Designing a minibinder against a HicB family antitoxin

The target is a type II toxin-antitoxin system HicB family antitoxin from Deferribacterales, or possibly one domain of it: MKLAYPCRIKLKNDAYRICFRDFKELRAESRSYEEALETAEEVLNNLLEIMLEEDEEPCSPSLPKTDEVLIPVRAEISGRIS

The starting design is a minibinder of 85 residues: DDQDQADIRAIRAAFFDVPYQAYAIHPGDFTDEAEARLVAALEEIRQEVESNPDFSPRVKRANRRIGRRLRRLIRRQRRRAERAQ

Predicted complex (target, then binder):
Amino acid sequence: MKLAYPCRIKLKNDAYRICFRDFKELRAESRSYEEALETAEEVLNNLLEIMLEEDEEPCSPSLPKTDEVLIPVRAEISGRIS
Amino acid sequence: DDQDQADIRAIRAAFFDVPYQAYAIHPGDFTDEAEARLVAALEEIRQEVESNPDFSPRVKRANRRIGRRLRRLIRRQRRRAERAQ
């Protein structure tokens, strides 16, 4: 079963701003939408690795809203969650 | 304990403001100097936590691990920027 978290990517001030409702500390910007998708995956999985290293259980993913995309958790990380 | 976990969450939140800046730098501007500034910002956070006697040894160990992981992230972003040039 693949784990994924919803992410909002919006163009603001000539940059694509990345936000996760489930992890408010994750903030990033990218120059293009395609780069934003890659960045979102990197920052999400980096946070999840940190949380697992510190014995903190990540929250369950929220249901995605219409204006959100699902960002996957990498396989080696998802096997350690739940 | 519950206080340690709260401290770790707060420290993690402070650290995560720095990688945001790495992603905002245009590849042509992501120089060795820019990387050094971001790494120094992470180190300032690490040192402030390390020098605070109110944080437990567990919290200080978490601080060091988080700092190392984020330094690696910034280094990966620098290498990505180099390949884009």
């Amino acid at each position: 079963m693949k784990l994924a978290y919803p992410c909002r990517i919006k163009l603001k001030n000539d940059a694509y701003r990345i936000c996760f409702r489930d992890f408010k500390e994750l903030r990033a910007e990218s120059r293009s939408y395609e780069e934003a998708l890659e960045t979102a995956e990197e920052v999400l999985n980096n946070l999840l690795e940190i949380m697992l290293e510190e014995d903190e259980e990540p929250c369950s993913p929220s249901l995605p809203k219409t204006d959100e995309v699902l960002i996957p958790v990498r396989a080696e990380i998802s096997g350690r969650i739940s | 304990d519950d206080q340690d976990q709260a401290d770790i969450r707060a420290i993690r939140a402070a650290f995560f403001d720095v990688p945001y800046q790495a992603y905002a730098i245009h590849p042509g501007d992501f120089t060795d100097e820019a990387e050094a500034r971001l790494v120094a910002a992470l180190e300032e956070i690490r040192q402030e936590v390390e020098s605070n006697p109110d944080f437990s040894p567990r919290v200080k160990r978490a601080n060091r691990r988080i700092g190392r992981r984020l330094r690696r992230l910034i280094r990966r972003q620098r290498r990505r920027a180099e390949r884009a040039q």

The site on the target combines a helical stretch from E35 to E54, a strand from R27 to E29, and adjoining loops. Its many glutamates surround hydrophobic residues such as L26, V43, L47 and I50. The binder faces this surface with its first and third helices.

All structures and changes in binding described here come from computation, not measurement. Each trial mutates the current lead, the best design so far, and is compared with it. Mutations always refer to the binder.

Trial 1. What happens with Q5S in the first helix, H26F in a loop and R80A in the third helix?

Prediction: The combination is damaging. Binder Q5 and H26 only graze the target, whereas R80 forms a salt bridge with target E42 that alanine cannot make. The variant has no reliable modelled placement, so the cause stays open.

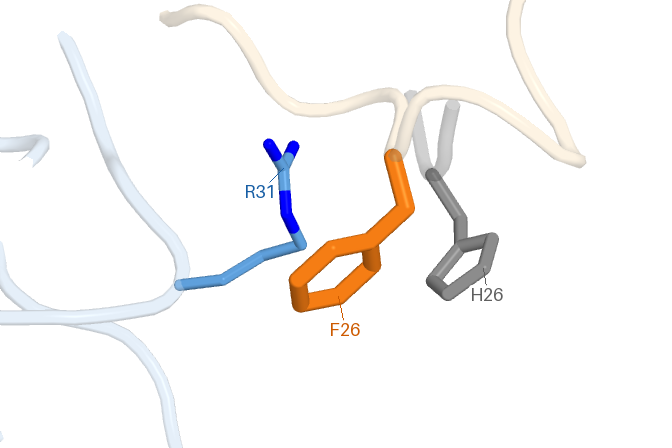
H26F near target R31, with the variant overlaid on the earlier pose, the old side chain gray, the new one orange and the target blue. Throughout, dashed lines are the polar contacts of just the one model drawn; the description keeps to bonds found in a majority of the models.

Trial 2. How does R12Q, in the first helix, fare?

Prediction: It is expected to damage binding. R12 forms salt bridges with target E25 and E56 while lying against L47 and I50. The variant cannot be placed with confidence, but a shorter, neutral glutamine probably matches this mixed acidic and hydrophobic patch less well.

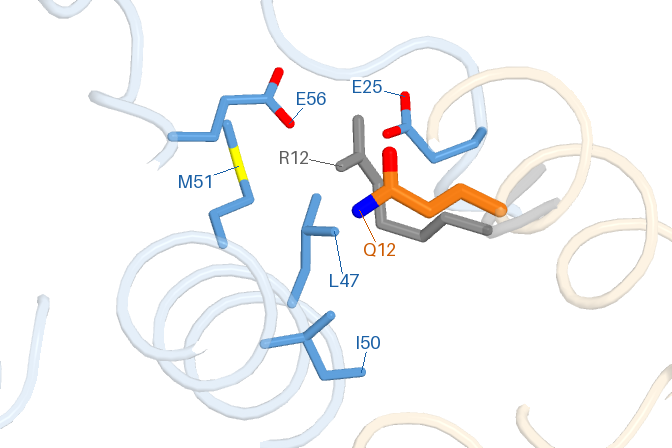
R12Q overlaid on the earlier pose, among target E25, L47, I50, M51 and E56.

Trial 3. What does R80N do on its own?

Prediction: It is tolerated, with about the same predicted binding, and the starting design remains the current lead. Asparagine gives up the bridge to target E42 and finds no lasting partner, while binder R58 gains a hydrogen bond to the backbone of target E54. That bridge appears dispensable.

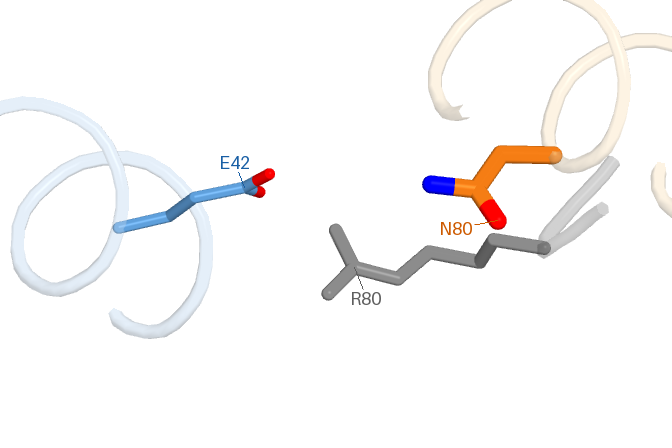
R80N beside target E42.

Trial 4. What about R9T and F16Y in the first helix, with Q77F in the third?

Prediction: The set is strongly advantageous and becomes the current lead. T9 replaces a salt bridge to target E56 with a hydrogen bond. Y16 keeps the ring's contacts with target E25, L26, L47 and I50 and adds a hydrogen bond to N46. Where Q77 only brushed target E42, F77 rests against T39, E42 and V43. Covering more of that helix plausibly helps, though no single mutation can take the credit.

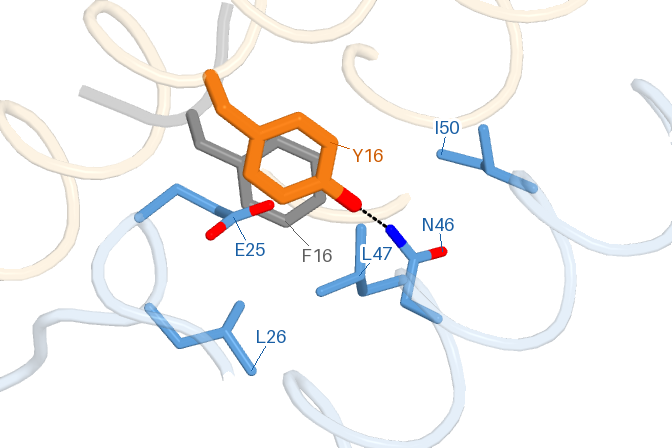
F16Y among target E25, L26, N46, L47 and I50.

Trial 5. What follows from Y20T, in the first helix?

Prediction: This mutation is damaging. Threonine still touches target R27 and even adds a hydrogen bond to the backbone of E25, so the contacts do not explain the loss. A short side chain may simply cover R27 less well.

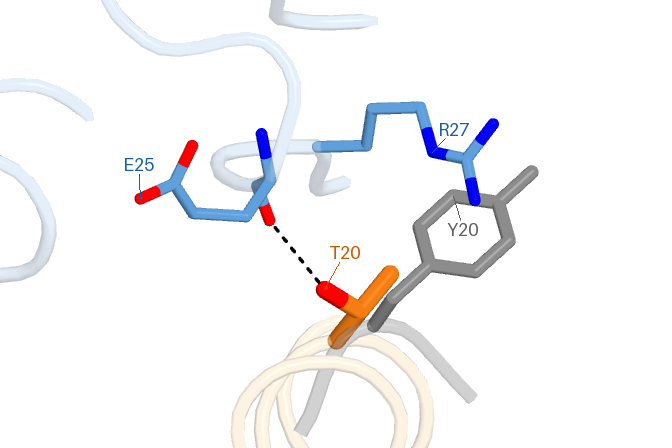
Y20T beside target E25 and R27.

Trial 6. How do T9K, Y16R and F77N act together?

Prediction: They are severely damaging, and no dependable pose emerges. The mutations replace the threonine bonded to target E56, the ring against L26, L47 and I50, and the ring against T39 and V43. Putting charged or polar groups on those largely hydrophobic surfaces is a likely cost.

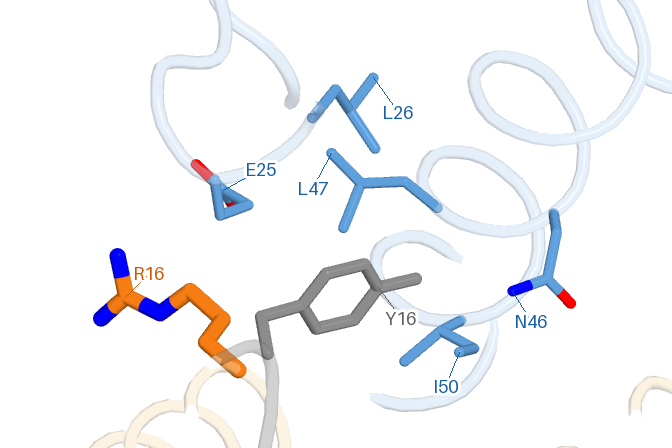
Y16R with target E25, L26, N46, L47 and I50.

Trial 7. What is the effect of Y23T, near the end of the first helix?

Prediction: The change is advantageous and is carried into the current lead. Tyrosine lay against target A28 and V43. Threonine keeps the A28 contact and hydrogen bonds to the backbone of target E29, while binder Y20 also settles against E29. A small hydroxyl-bearing side chain seems to suit the backbone of this strand.

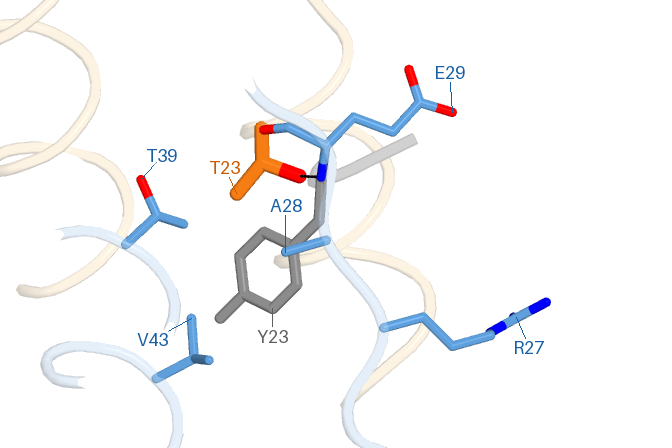
Y23T with target R27, A28, E29, T39 and V43.

Trial 8. Where do R58K and L70P, both in the third helix, take the design?

Prediction: The pair is highly damaging, and the binder sits differently. R58 only skimmed target E54 and D55, while L70 leaned on I50, and neither replacement holds a steady contact. Proline lacks the backbone hydrogen a helix needs, making it the likelier culprit, although it is not tested alone.

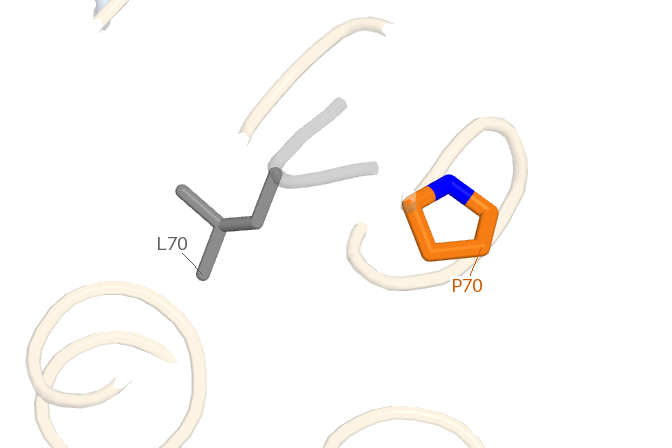
L70P with the old binder overlaid on the new pose and no target residue near enough to draw.

Trial 9. What comes of Q5I?

Prediction: It is damaging. In the current lead, Q5 hydrogen bonds to the backbone of target E54, whereas isoleucine makes only glancing contact with E54, D55 and E56. The likely problem is giving up a firm contact without supplying another.

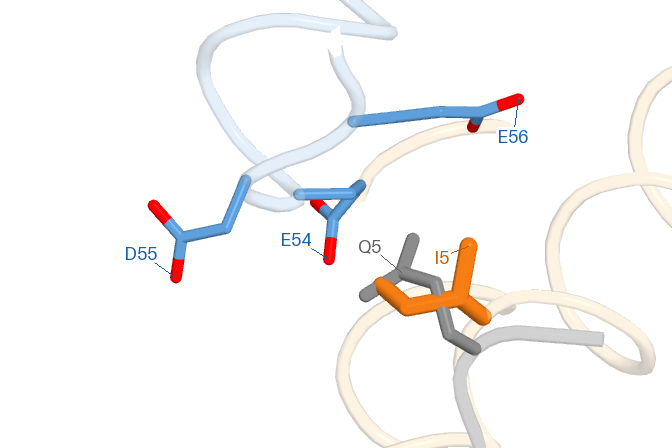
Q5I near target E54, D55 and E56.

Trial 10. How does the design respond to Y20F, with R65L and L73E in the third helix?

Prediction: Together they are damaging. F20 still covers target R27 to E29 but lacks the hydroxyl that bonded to E29. L65 trades a salt bridge with target E54 for contact with E53. E73 gains a hydrogen bond to target N46 but leaves E42, and its negative charge may be unwelcome there. Binder R12 also slips off target I50 and M51.

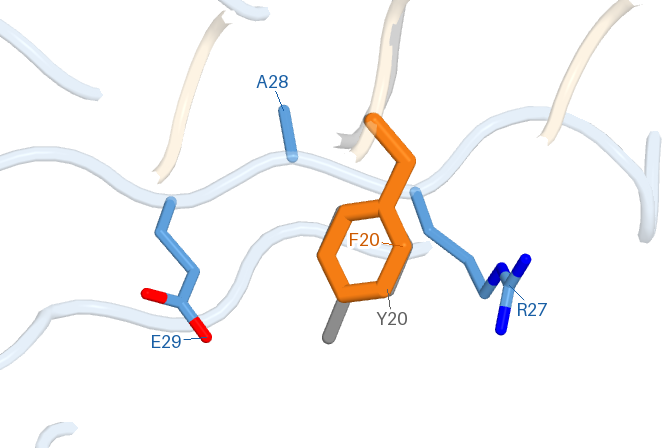
Y20F beside target R27, A28 and E29.

Trial 11. What if R12Y is paired with R58F?

Prediction: Heavy damage to binding is expected. Y12 keeps the hydrophobic contacts with target L47, I50 and M51 but loses the salt bridges to E25 and E56. Binder position 58 is marginal before and after. Taken with R12Q, this suggests that position 12 needs its charge as well as its bulk.

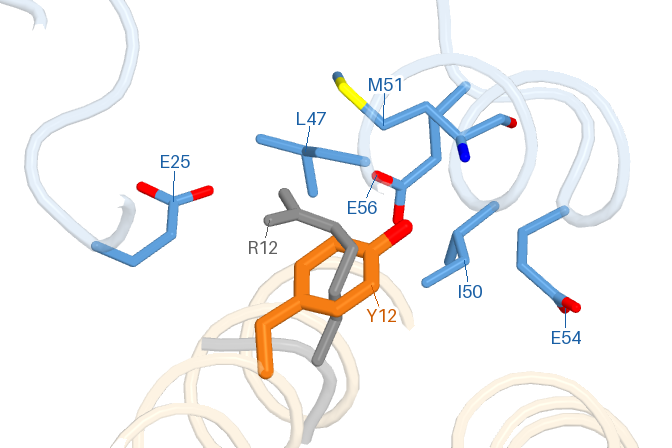
R12Y among target E25, L47, I50, M51, E54 and E56.

Trial 12. What results from R12S and Y20D, with R69Y in the third helix?

Prediction: The set is very damaging and leaves the pose uncertain. It removes the charges pairing R12 with target E25 and E56, and R69 with target E49 and E53. It also puts an acid in place of the ring beside target E29. A poorer charge match is a reasonable reading.

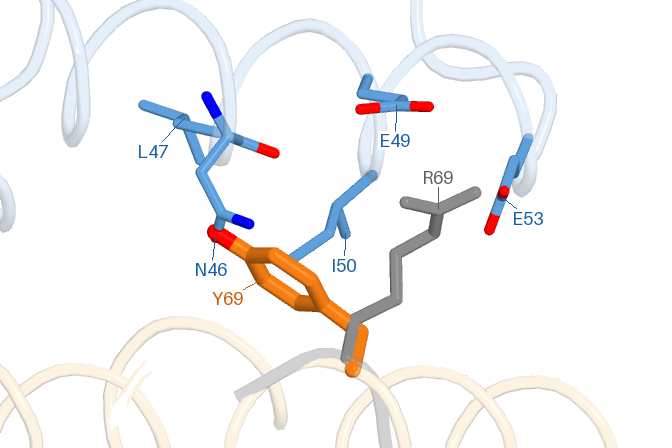
R69Y overlaid on the earlier pose, with target N46, L47, E49, I50 and E53.

Trial 13. How does P27K, in the loop after the first helix, turn out?

Prediction: It is damaging. Proline scarcely reached target R31, while lysine rests against it and bonds to it through its own backbone. However, binder D17 loses a salt bridge to target R27, and binder Y20 loses its packing with target A28 and E29. Proline may help hold this region in shape.

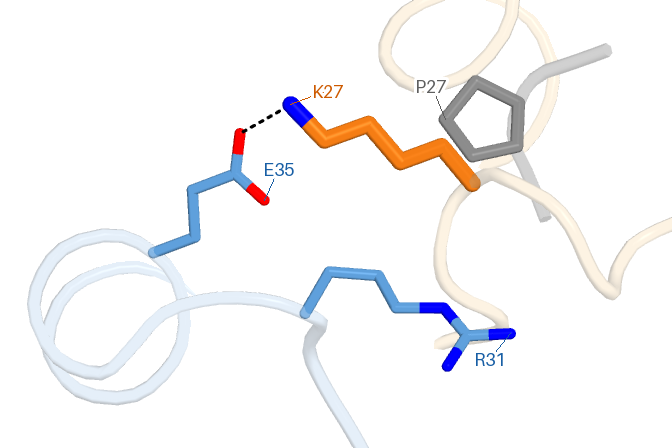
P27K near target R31 and E35.

Trial 14. What do A24P in the first helix and A62L, R65L and F77M in the third do?

Prediction: They are strongly damaging. P24 loses a faint contact with target E29 and may distort the helix end. L62 touches target E54 as alanine did, while L65 exchanges its E54 salt bridge for packing against target I50, E53 and E54. M77 gives up the ring's contact with target V43. The blame cannot be divided among them.

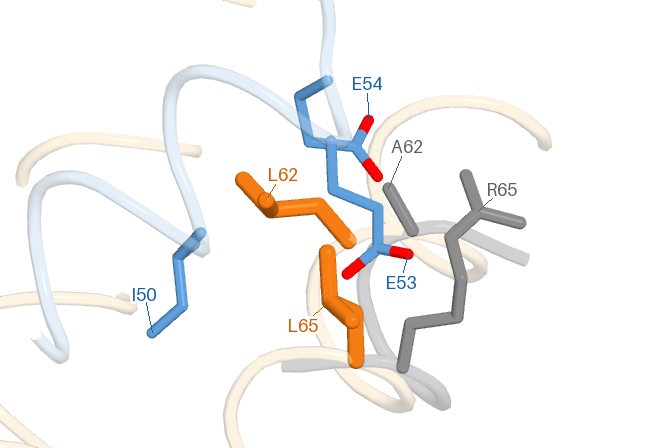
R65L and A62L beside target I50, E53 and E54.

Trial 15. What about T9V with R65H?

Prediction: Both together are tolerated, and the current lead stays. Valine loses the hydrogen bond to target E56. Histidine gives up the bridge to target E54 but touches and hydrogen bonds to E53, which may compensate.

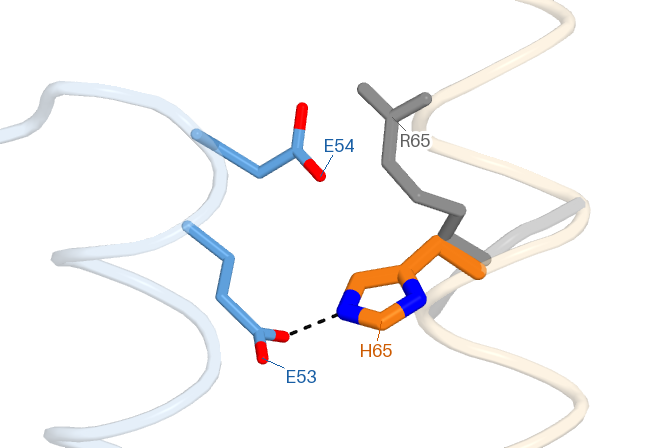
R65H beside target E53 and E54.

Trial 16. How do Y16F and Y20R fare?

Prediction: This pair is advantageous, giving a new current lead. F16 drops the hydrogen bond to target N46 but keeps its packing. R20 stays against target R27 and lets go of A28 and E29. These local losses do not explain the gain, which may arise elsewhere: binder R58 bonds to the backbone of target E54, and binder R80 bridges to target E38.

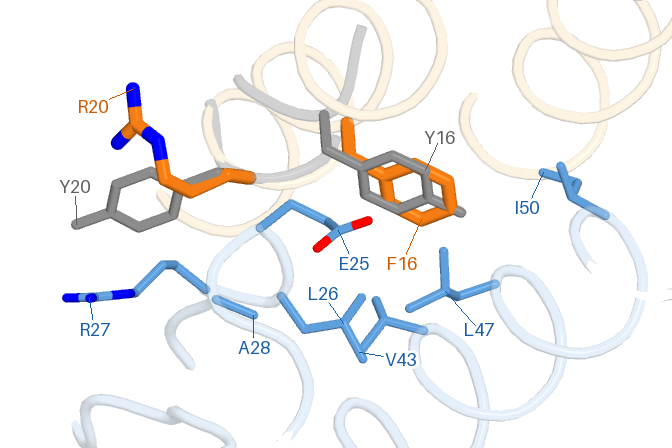
Y16F and Y20R with target E25, L26, R27, A28, V43, L47 and I50.

Trial 17. What happens with T23H, R65E, F77E and R80K?

Prediction: The combination is severely damaging, with no trustworthy pose. It replaces the threonine bonded to the backbone of target E29 and puts acids at positions facing target E54 and E42, where repulsion is plausible. K80 retains the charge that paired with target E35 and E38.

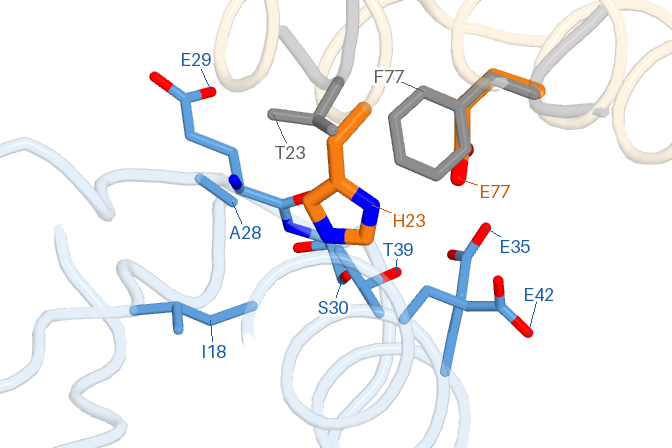
T23H and F77E overlaid on the earlier pose, with target residues including A28, E29, T39 and E42.

Trial 18. What follows from Q5M and T9R, with R76Y and R80K in the third helix?

Prediction: The set is advantageous and becomes the current lead. M5 lies against target E56 without glutamine's hydrogen bond, and R9 restores a salt bridge there. Y76 keeps contact with target E42 but loses the bridge. K80 still bridges to target E38, while merely touching E35 and dropping a hydrogen bond to T39. Binder F77 regains target T39 and V43. Any of these shifts may contribute.

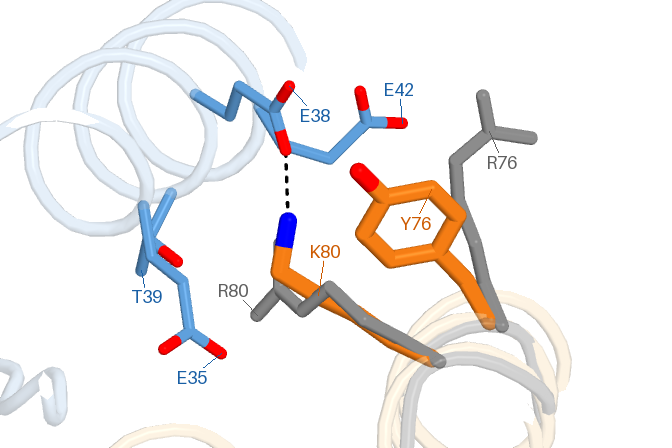
R80K and R76Y beside target E35, E38, T39 and E42.

Trial 19. How do R12H, T23K, A24K and F77N act together?

Prediction: They are highly damaging, and the binder cannot be placed reliably. A24 hardly met the target, but R12 bridged to target E25 and E56, T23 bonded to the backbone of target E29, and F77 covered target T39 and V43. Replacing them probably weakens several parts of the interface at once.

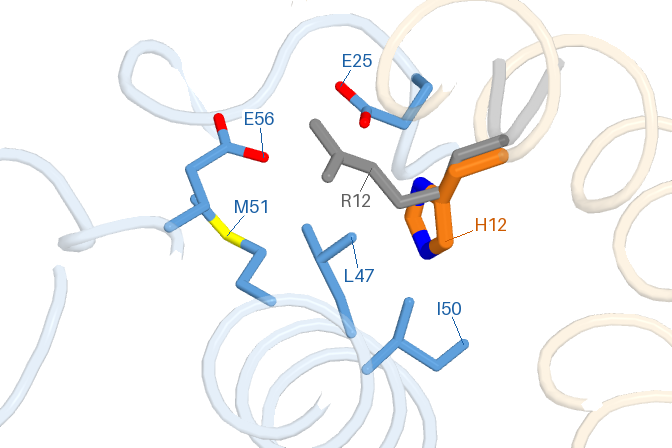
R12H overlaid on the earlier pose, among target E25, L47, I50, M51 and E56.

The best design overall comes from trial 18: DDQDMADIRAIRAAFFDVPRQATAIHPGDFTDEAEARLVAALEEIRQEVESNPDFSPRVKRANRRIGRRLRRLIRYFRRKAERAQ

It carries Q5M, Y20R, Y23T, R76Y, Q77F and R80K, with positions 9 and 16 back at their starting residues. It is predicted to bind far better than the start, with a confidently modelled interface.

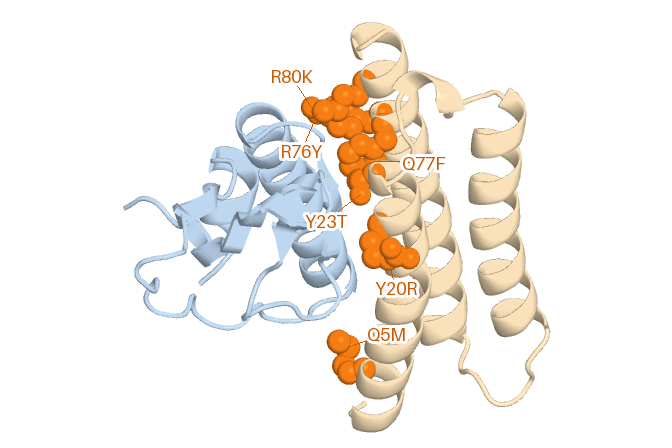
The final complex, with the target pale blue, the binder pale orange and side chains that differ from the start as orange spheres.

The predictions favor a hydrophobic center bordered by positive charge. On the binder's first helix, that means arginine at 12 for target E25 and E56, an aromatic ring at 16 over target L26, L47 and I50, a long side chain at 20 against target R27, and threonine at 23 for the backbone of target E29. Proline is preferred to lysine at binder position 27.

On the third helix, where the evidence comes mostly from combined mutations, they favor leucine at 70 against target I50, phenylalanine at 77 over target T39 and V43, and arginines at 65 and 69 facing target E49, E53 and E54. Binder positions 9 and 80 are more forgiving. The changes to avoid, by these predictions, are replacing R12, swapping the rings at 16 and 77 for polar groups, facing the target's glutamates with acids, and putting proline in the contacting helices.